Researcher: The target is the ATP synthase epsilon chain from Clostridia.

Target sequence: MDKTFHLEVLTPYRKFYEGDVEEIIVTTTTGQIGILKDHIPLTTPIAQAGTLQIKKDGQWKEAFISGGFMEVRRDGVTILSSAAEWPEEIDIARAQAAKERAEEKLRQKKSKQEYIAAEAALKRALMRLKIASKYQEM

Starting minibinder sequence: SLKKKLKEFESYVEIHQEISEEIQEDIDALDPDDEEDREKIKLARRMARLAFKFLKNIKKELFGQ

Predicted complex (target, then binder):
């Protein structure tokens, strides 16, 4: 009968989400994974830039999340993310500026570390813009 | 193979390092004398503990201990 499990999503500044949910879909480093009540225990990294979809009361919500980890336990799920944002919280102008800065850095010949950082920044900016554009259709 | 598992774990160590750097940057922007910011610092330190725990759990899962 009870088809919900407890979800907690933490960022360094706030508890982004806490509550009982029916399902989540998370972008991990190996692909998207769906979690329902009674999923077997699992600890996995999450993608540098991706989505968290939450089903509650039959309704889906989607948020931007960035790199971190997810722990699935029998008593619930904890997600750690360096950033988590609802679509309406995304500053589109700031994300567009971040995209342009990352694109410029990728055009420059830089160290491996600088290139990897610029790629990650570009992926985050593009995902933010994608999620925010869906919200603007409302 | 063991070499593939070691490469995979190294990538997870890198993710842990990125999160740790972002946590430290966020803490550095907060005022420890401000009551609201003290709660944010407490949350960030809890995140750091959990990130390390989760990396350990991944290590156990990959290598069987």
């Amino acid at each position: 009968m009870d088809k919900t499990f407890h979800l907690e999503v933490l960022t360094p500044y706030r508890k982004f989400y806490e509550g009982d949910v029916e399902e989540i879909i998370v972008t991990t480093t190996t692909g998207q994974i769906g979690i329902l009540k009674d999923h077997i225990p699992l600890t996995t990294p999450i993608a540098q830039a991706g989505t968290l979809q939450i089903k509650k009361d039959g309704q889906w919500k989607e948020a931007f999340i960035s790199g971190g980890f997810m722990e699935v336990r029998r008593d619930g799920v904890t997600i750690l993310s360096s950033a988590a944002e609802w679509p309406e919280e995304i500053d589109i102008a700031r994300a567009q500026a971040a995209k342009e800065r990352a694109e410029e850095k990728l055009r420059q010949k830089k160290s491996k570390q600088e290139y990897i950082a610029a790629e990650a920044a570009l992926k985050r900016a593009l995902m933010r813009l994608k999620i925010a554009s869906k919200y603007q259709e409302m | 193979s063991l070499k593939k598992k070691l490469k995979e774990f190294e990538s997870y160590v890198e993710i842990h390092q990125e999160i740790s750097e972002e946590i430290q940057e966020d803490i550095d922007a907060l005022d420890p004398d401000d009551e609201e910011d003290r709660e944010k610092i407490k949350l960030a330190r809890r995140m750091a503990r959990l990130a390390f725990k989760f990396l350990k759990n991944i290590k156990k899962e990959l290598f069987g201990q």

Modeller: All structures and outcomes here are computed predictions, and none has been confirmed by experiment.

Researcher: True or false: I19L would boost the binder's affinity for the target.

Modeller: True, predicted affinity goes up. On the binder's first helix, I19 only grazes target G67, G68 and F69, whereas L19 settles against target F69 and S82. Leucine branches farther from the backbone, which probably puts its bulk within better reach of that surface. This design becomes the parent sequence.

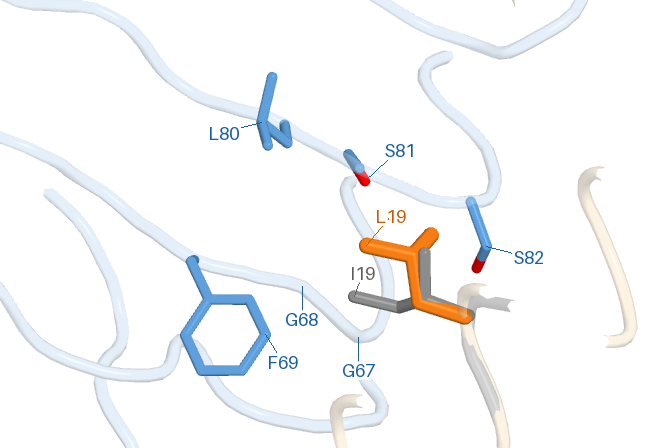
I19L beside target G67, G68, F69 and S82, with the old side chain gray, the new one orange and target residues blue. Throughout, dashed lines are the polar contacts of just the one model drawn; only those that persist from model to model count as bonds in the text.

Researcher: Is binding impaired by M47F?

Modeller: Yes, it's predicted to be impaired. M47, on the second helix, lies against target L10, T11, P12 and L80. Phenylalanine keeps those and adds target S81, but the first helix loses some packing on target F69, S82 and P12. The rigid ring may shift how the binder sits. M47 stays.

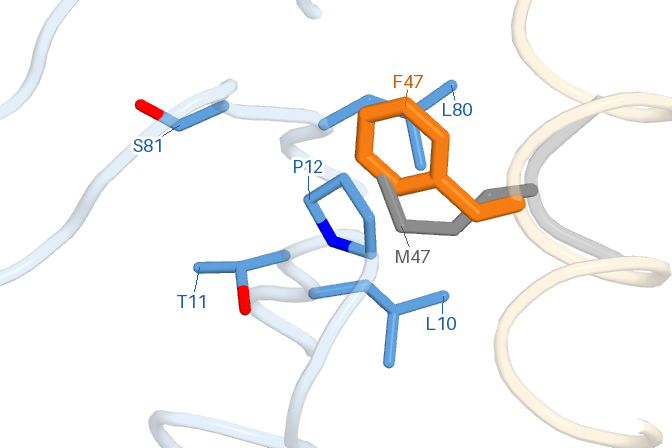
M47F with target L10, T11, P12, L80 and S81.

Researcher: Would R46F together with F54S tighten or loosen the grip on the target?

Modeller: Loosen it, in the model. Both sit on the second helix. R46F trades a salt bridge to target E8 for contact with target L10. Binder F54 spans target T43, F69, E71, T78 and L80, of which the small serine retains only F69. The salt bridge from binder K53 to target E71 also goes. Either edit could be responsible, and neither is kept.

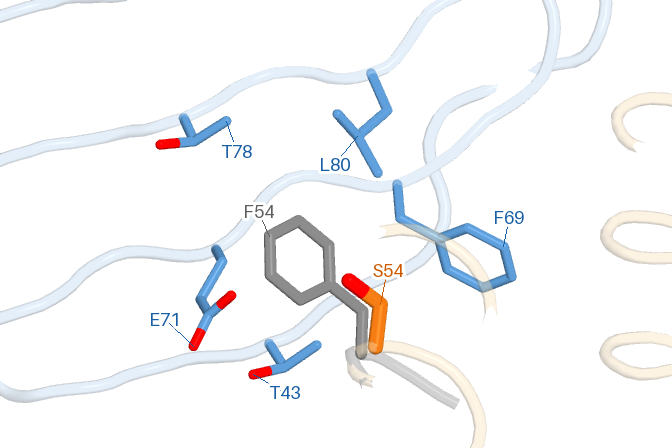
F54S with target T43, F69, E71, T78 and L80.

Researcher: True or false: H16I would raise affinity.

Modeller: False; computed affinity falls sharply. Both side chains reach target F69 from the first helix, so that contact doesn't explain it. Farther along, binder E18 loses a hydrogen bond to target Q48, and binder E22 and D26 lose packing on target S82 and P12. Histidine's shape may help seat the helix, and the parent sequence retains it.

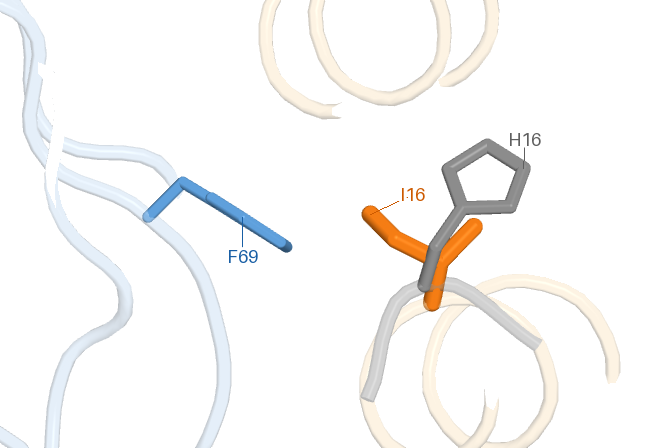
H16I beside target F69.

Researcher: Does E22L impair binding?

Modeller: No, predicted binding is preserved. On the first helix, E22 touches target S82 and hydrogen bonds to it. Leucine maintains the contact but cannot make the bond, which suggests that the bond contributes little. The parent sequence is unchanged.

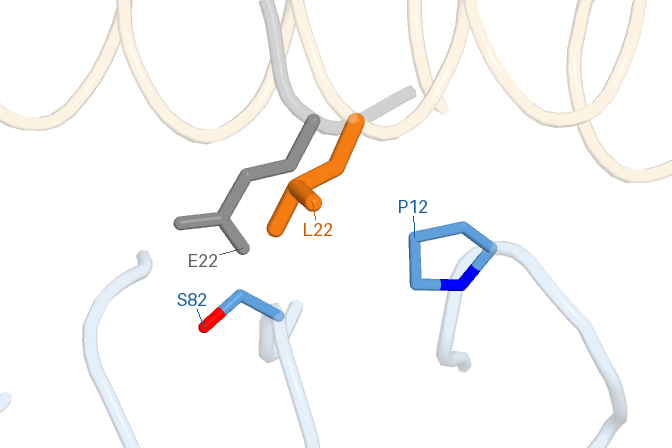
E22L with target P12 and S82.

Researcher: Would E61L tighten or loosen the grip?

Modeller: Loosen it, by the prediction. E61, near the end of the second helix, only brushes target L42 and T43, and leucine just brushes T43. Such faint contacts don't account for the loss. The edit is dropped.

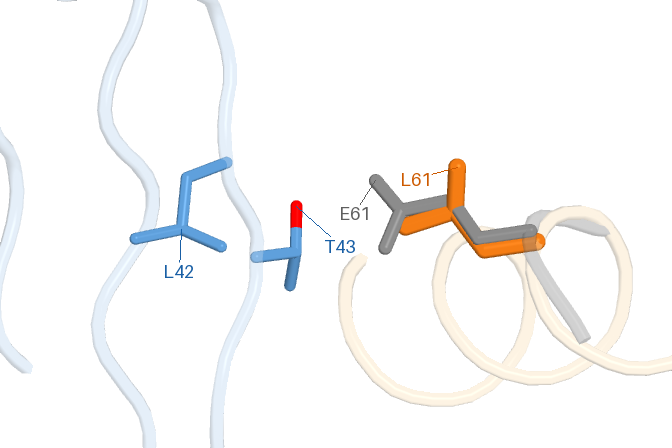
E61L near target L42 and T43.

Researcher: True or false: A51Y would boost affinity.

Modeller: False; expected affinity goes down a long way. A51, on the second helix, lightly touches target F69 and L80. With tyrosine, the binder cannot be placed reliably, so there are no new contacts to interpret. Possibly the space is too tight for a ring. A51 stays.

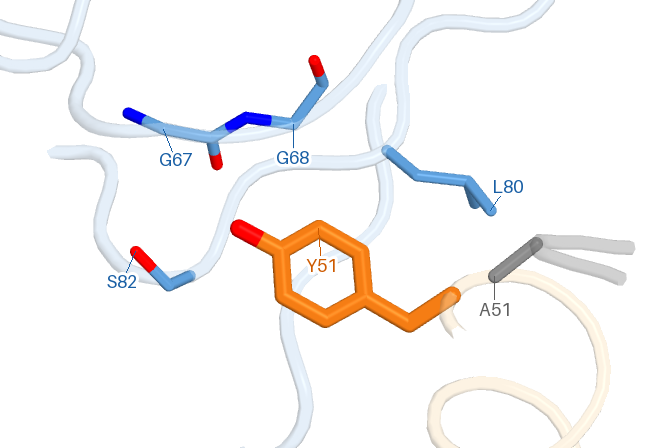
A51Y with target G67, G68, L80 and S82.

Researcher: Is binding impaired by A44I?

Modeller: Yes, modelled binding suffers. On the second helix, A44 scarcely reaches target P12, while isoleucine rests against it. However, binder E18 loses its bond to target Q48, and binder E22 exchanges packing on target S82 for a hydrogen bond to target Y13. The added bulk may displace the neighbouring helix, and the edit isn't kept.

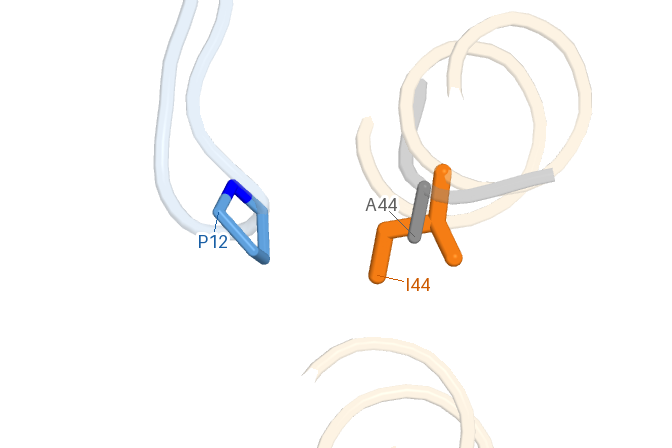
A44I beside target P12.

Researcher: Would Y12E plus H16L tighten or loosen the hold?

Modeller: Loosen it greatly, according to the prediction. In the parent sequence, these first-helix rings cover target P45 and F69 respectively. The edited binder has no dependable placement. Putting a charge beside proline could be costly, as could losing the histidine, but this design can't separate the two. Both edits are discarded.

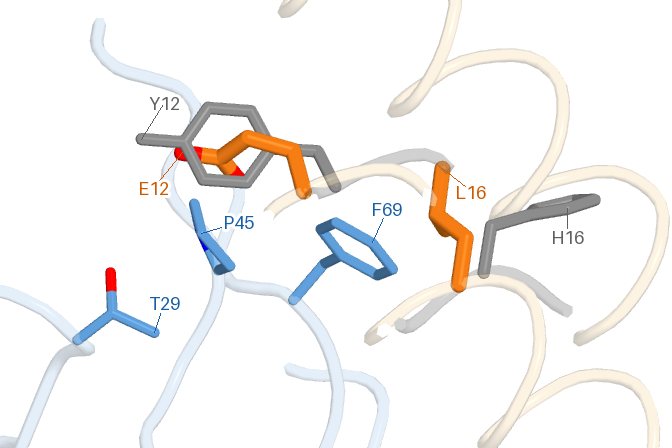
Y12E and H16L with target T29, P45 and F69.

Researcher: True or false: I58M would increase affinity.

Modeller: True, modelled affinity rises. Late in the second helix, both side chains meet target T43, T44 and F69, and binder E18 loses its bond to target Q48, so the contacts offer no clear reason. Perhaps a nonpolar side chain with no branch next to the backbone fits more comfortably. M58 joins the parent sequence.

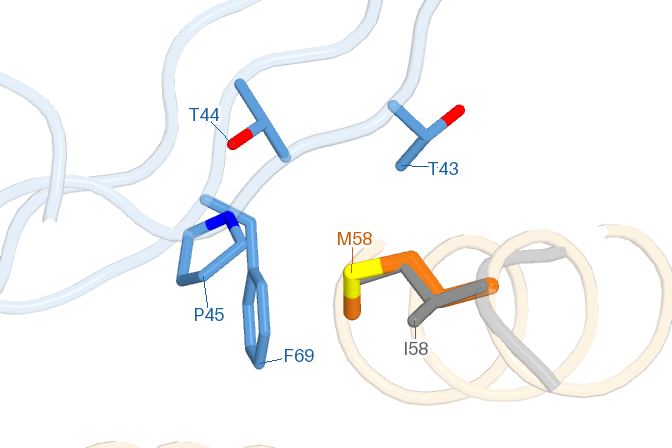
I58M with target T43, T44, P45 and F69.

Researcher: Is binding impaired by M58E?

Modeller: Yes, the predicted impairment is severe. Where methionine covers target T43, T44 and F69, glutamate merely skims T43. Binder I15 and N57 also lose their packing on target G68 and T43. Burying a charge means stripping away its water, and this patch probably offers little in return. M58 stays.

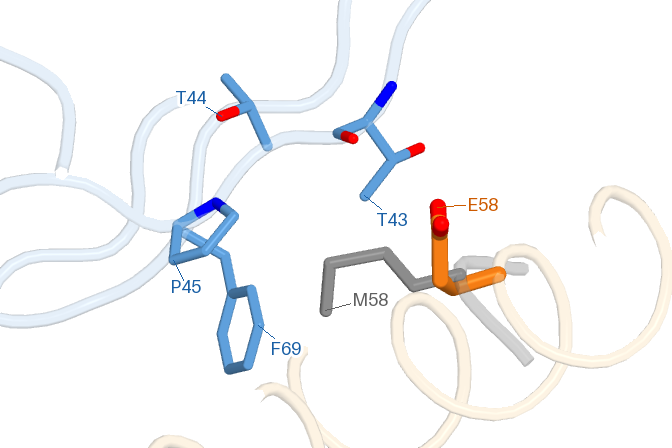
M58E with target T43, T44, P45 and F69.

Researcher: Would D26A with F54M tighten or loosen the grip?

Modeller: Tighten it considerably, in the model. On the first helix, A26 still lies against target P12 and Y13, though without aspartate's hydrogen bond to Y13, and binder I23 gains contact with target P12. Binder M54 covers target T43, F69, E71, T78 and L80, just as phenylalanine does. Alanine favors a helix and may suit the largely nonpolar loop, while flexible methionine may adapt better to the strands. Neither edit can take the credit alone, and both enter the parent sequence.

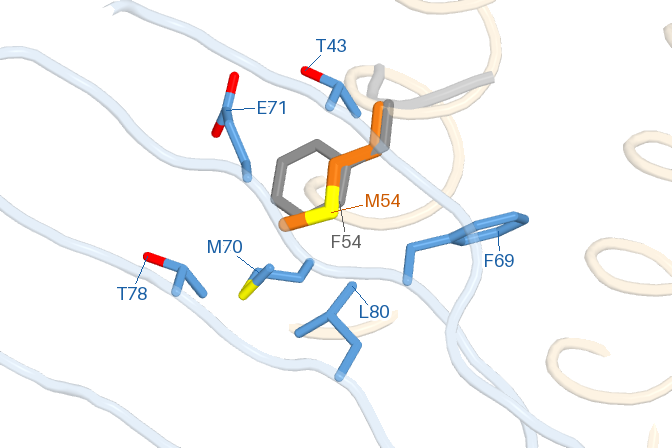
F54M with target T43, F69, M70, E71, T78 and L80.

Researcher: True or false: the binder edits E8A and E22L together would boost affinity.

Modeller: False; predicted affinity stays about level. Position 8 on the first helix makes no lasting target contact with either side chain. Binder E22 now only grazes target P12 and S82, and leucine sits more fully against S82 without evident benefit. Neither edit is carried forward.

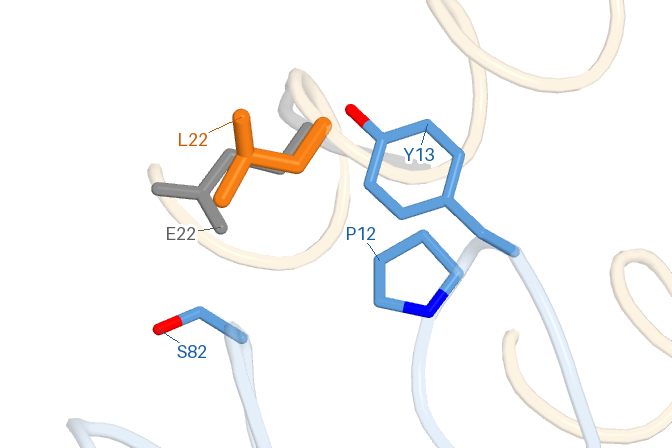
E22L with target P12, Y13 and S82.

Researcher: Is binding impaired by R46N combined with A51I?

Modeller: Yes, computed binding is much weaker. Binder N46 lacks arginine's salt bridge to target E8 and hardly reaches target L10. Binder I51 presses on target F69 and L80, which alanine only brushes, yet binder L43, N57 and M58 lose packing on target L10, T43 and T44 respectively. Lost charge pairing, crowding or both could be responsible. The parent sequence stands.

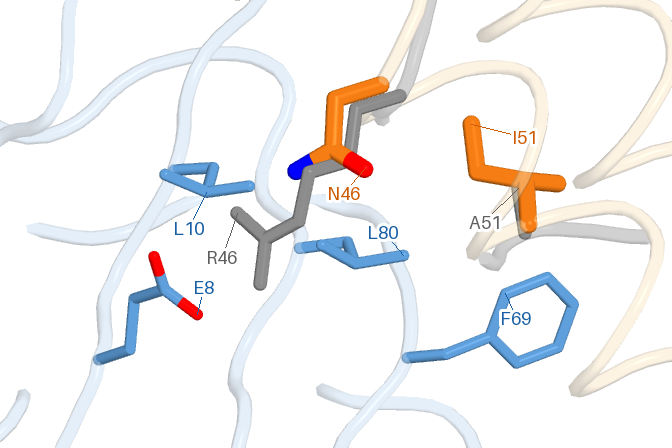
A51I and R46N with target E8, L10, F69 and L80.

Researcher: Would I23S tighten or loosen the hold?

Modeller: It's expected to loosen it. I23, on the first helix, rests on target P12, which the short, polar serine scarcely reaches. Binder E22 picks up contacts with target P12 and Y13, but binder N57 and E61 lose theirs with target T43. The proline ring seems to prefer a sizeable nonpolar partner. I23 is retained.

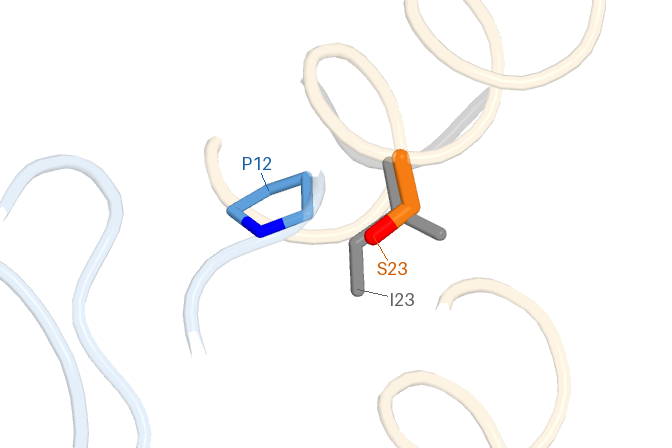
I23S beside target P12.

Researcher: True or false: A51Y would raise affinity in the current parent sequence.

Modeller: False; predicted affinity again drops steeply. This time tyrosine can be placed, lying against target F69 and L80 where alanine barely reaches. But binder H16 comes away from target F69, and binder N57 from target T43. A large residue here plausibly props the interface open, and alanine stays.

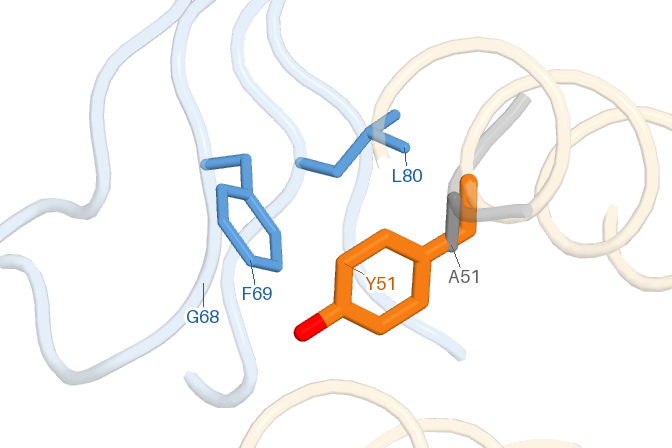
A51Y with target G68, F69 and L80.

Researcher: Does M58Q impair binding?

Modeller: Yes, in the prediction it does. Glutamine is about as long as methionine, yet of target T43, T44 and F69 it keeps only a faint touch on T43. Binder N57 loses its packing there, and binder E61 its hydrogen bond to that residue's backbone. Even an uncharged polar group appears unsuitable, and the edit is dropped.

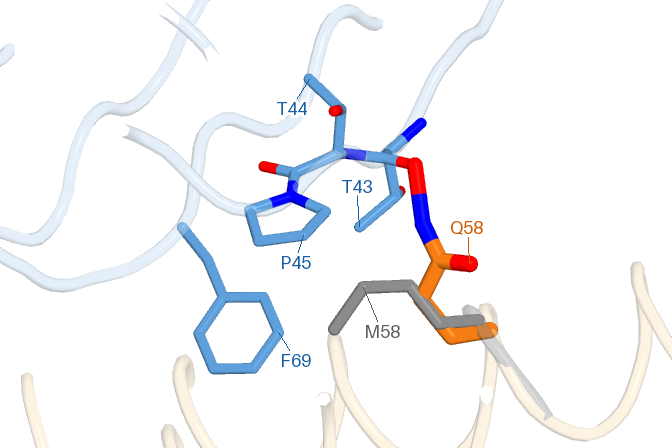
M58Q with target T43, T44, P45 and F69.

Researcher: Would M58L tighten or loosen the grip?

Modeller: Neither, likely; the modelled grip is about the same. Leucine keeps target T43 and F69 and swaps T44 for P45, while binder N57 gains a hydrogen bond to target T43. That fits a preference for nonpolar side chains unbranched next to the backbone. The parent sequence keeps M58.

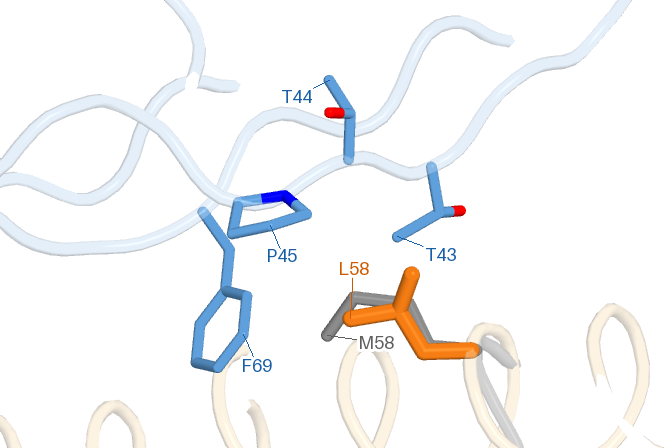
M58L with target T43, T44, P45 and F69.

Researcher: Which design is best overall?

Modeller: The one carrying I19L, D26A, F54M and I58M. It is predicted to bind far better than the start, with a confidently modelled interface.

Its sequence is: SLKKKLKEFESYVEIHQELSEEIQEAIDALDPDDEEDREKIKLARRMARLAFKMLKNMKKELFGQ

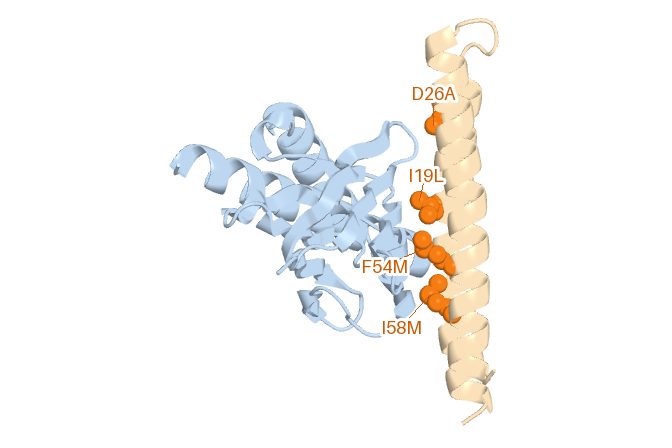
The whole final complex, with the target pale blue, the binder pale orange and the side chains that differ from the start as orange spheres.

Researcher: What does this target want from a binder?

Modeller: The predictions favor nonpolar coverage of the target's strands around F69 and L80, extending to its loop at P12 and Y13. From the binder's first helix, Y12 covers target P45, while I15, H16 and L19 gather around target F69. Binder I23 and A26 meet the loop. From the second helix, L43, M47, L50, M54 and M58 supply the packing. Leucine is favored over isoleucine at binder position 19, and methionine or leucine suits 58. The support for A26 and M54 applies to them as a pair.

Polar contacts border this patch. Binder R46 and K53 form salt bridges with target E8 and E71, binder N57 hydrogen bonds to target E71, and binder E61 to the backbone of target T43. Both designs that replace R46 fare worse, though each carries another edit. Binder positions 8 and 22 tolerate the changes tried.

On the binder, the predictions argue against polar or charged residues at 58, serine at 23, phenylalanine at 47, leucine at 61 and aliphatic replacements for H16. They also favor keeping alanine at 44 and especially 51, where larger side chains can touch more of the target locally while contacts elsewhere are lost.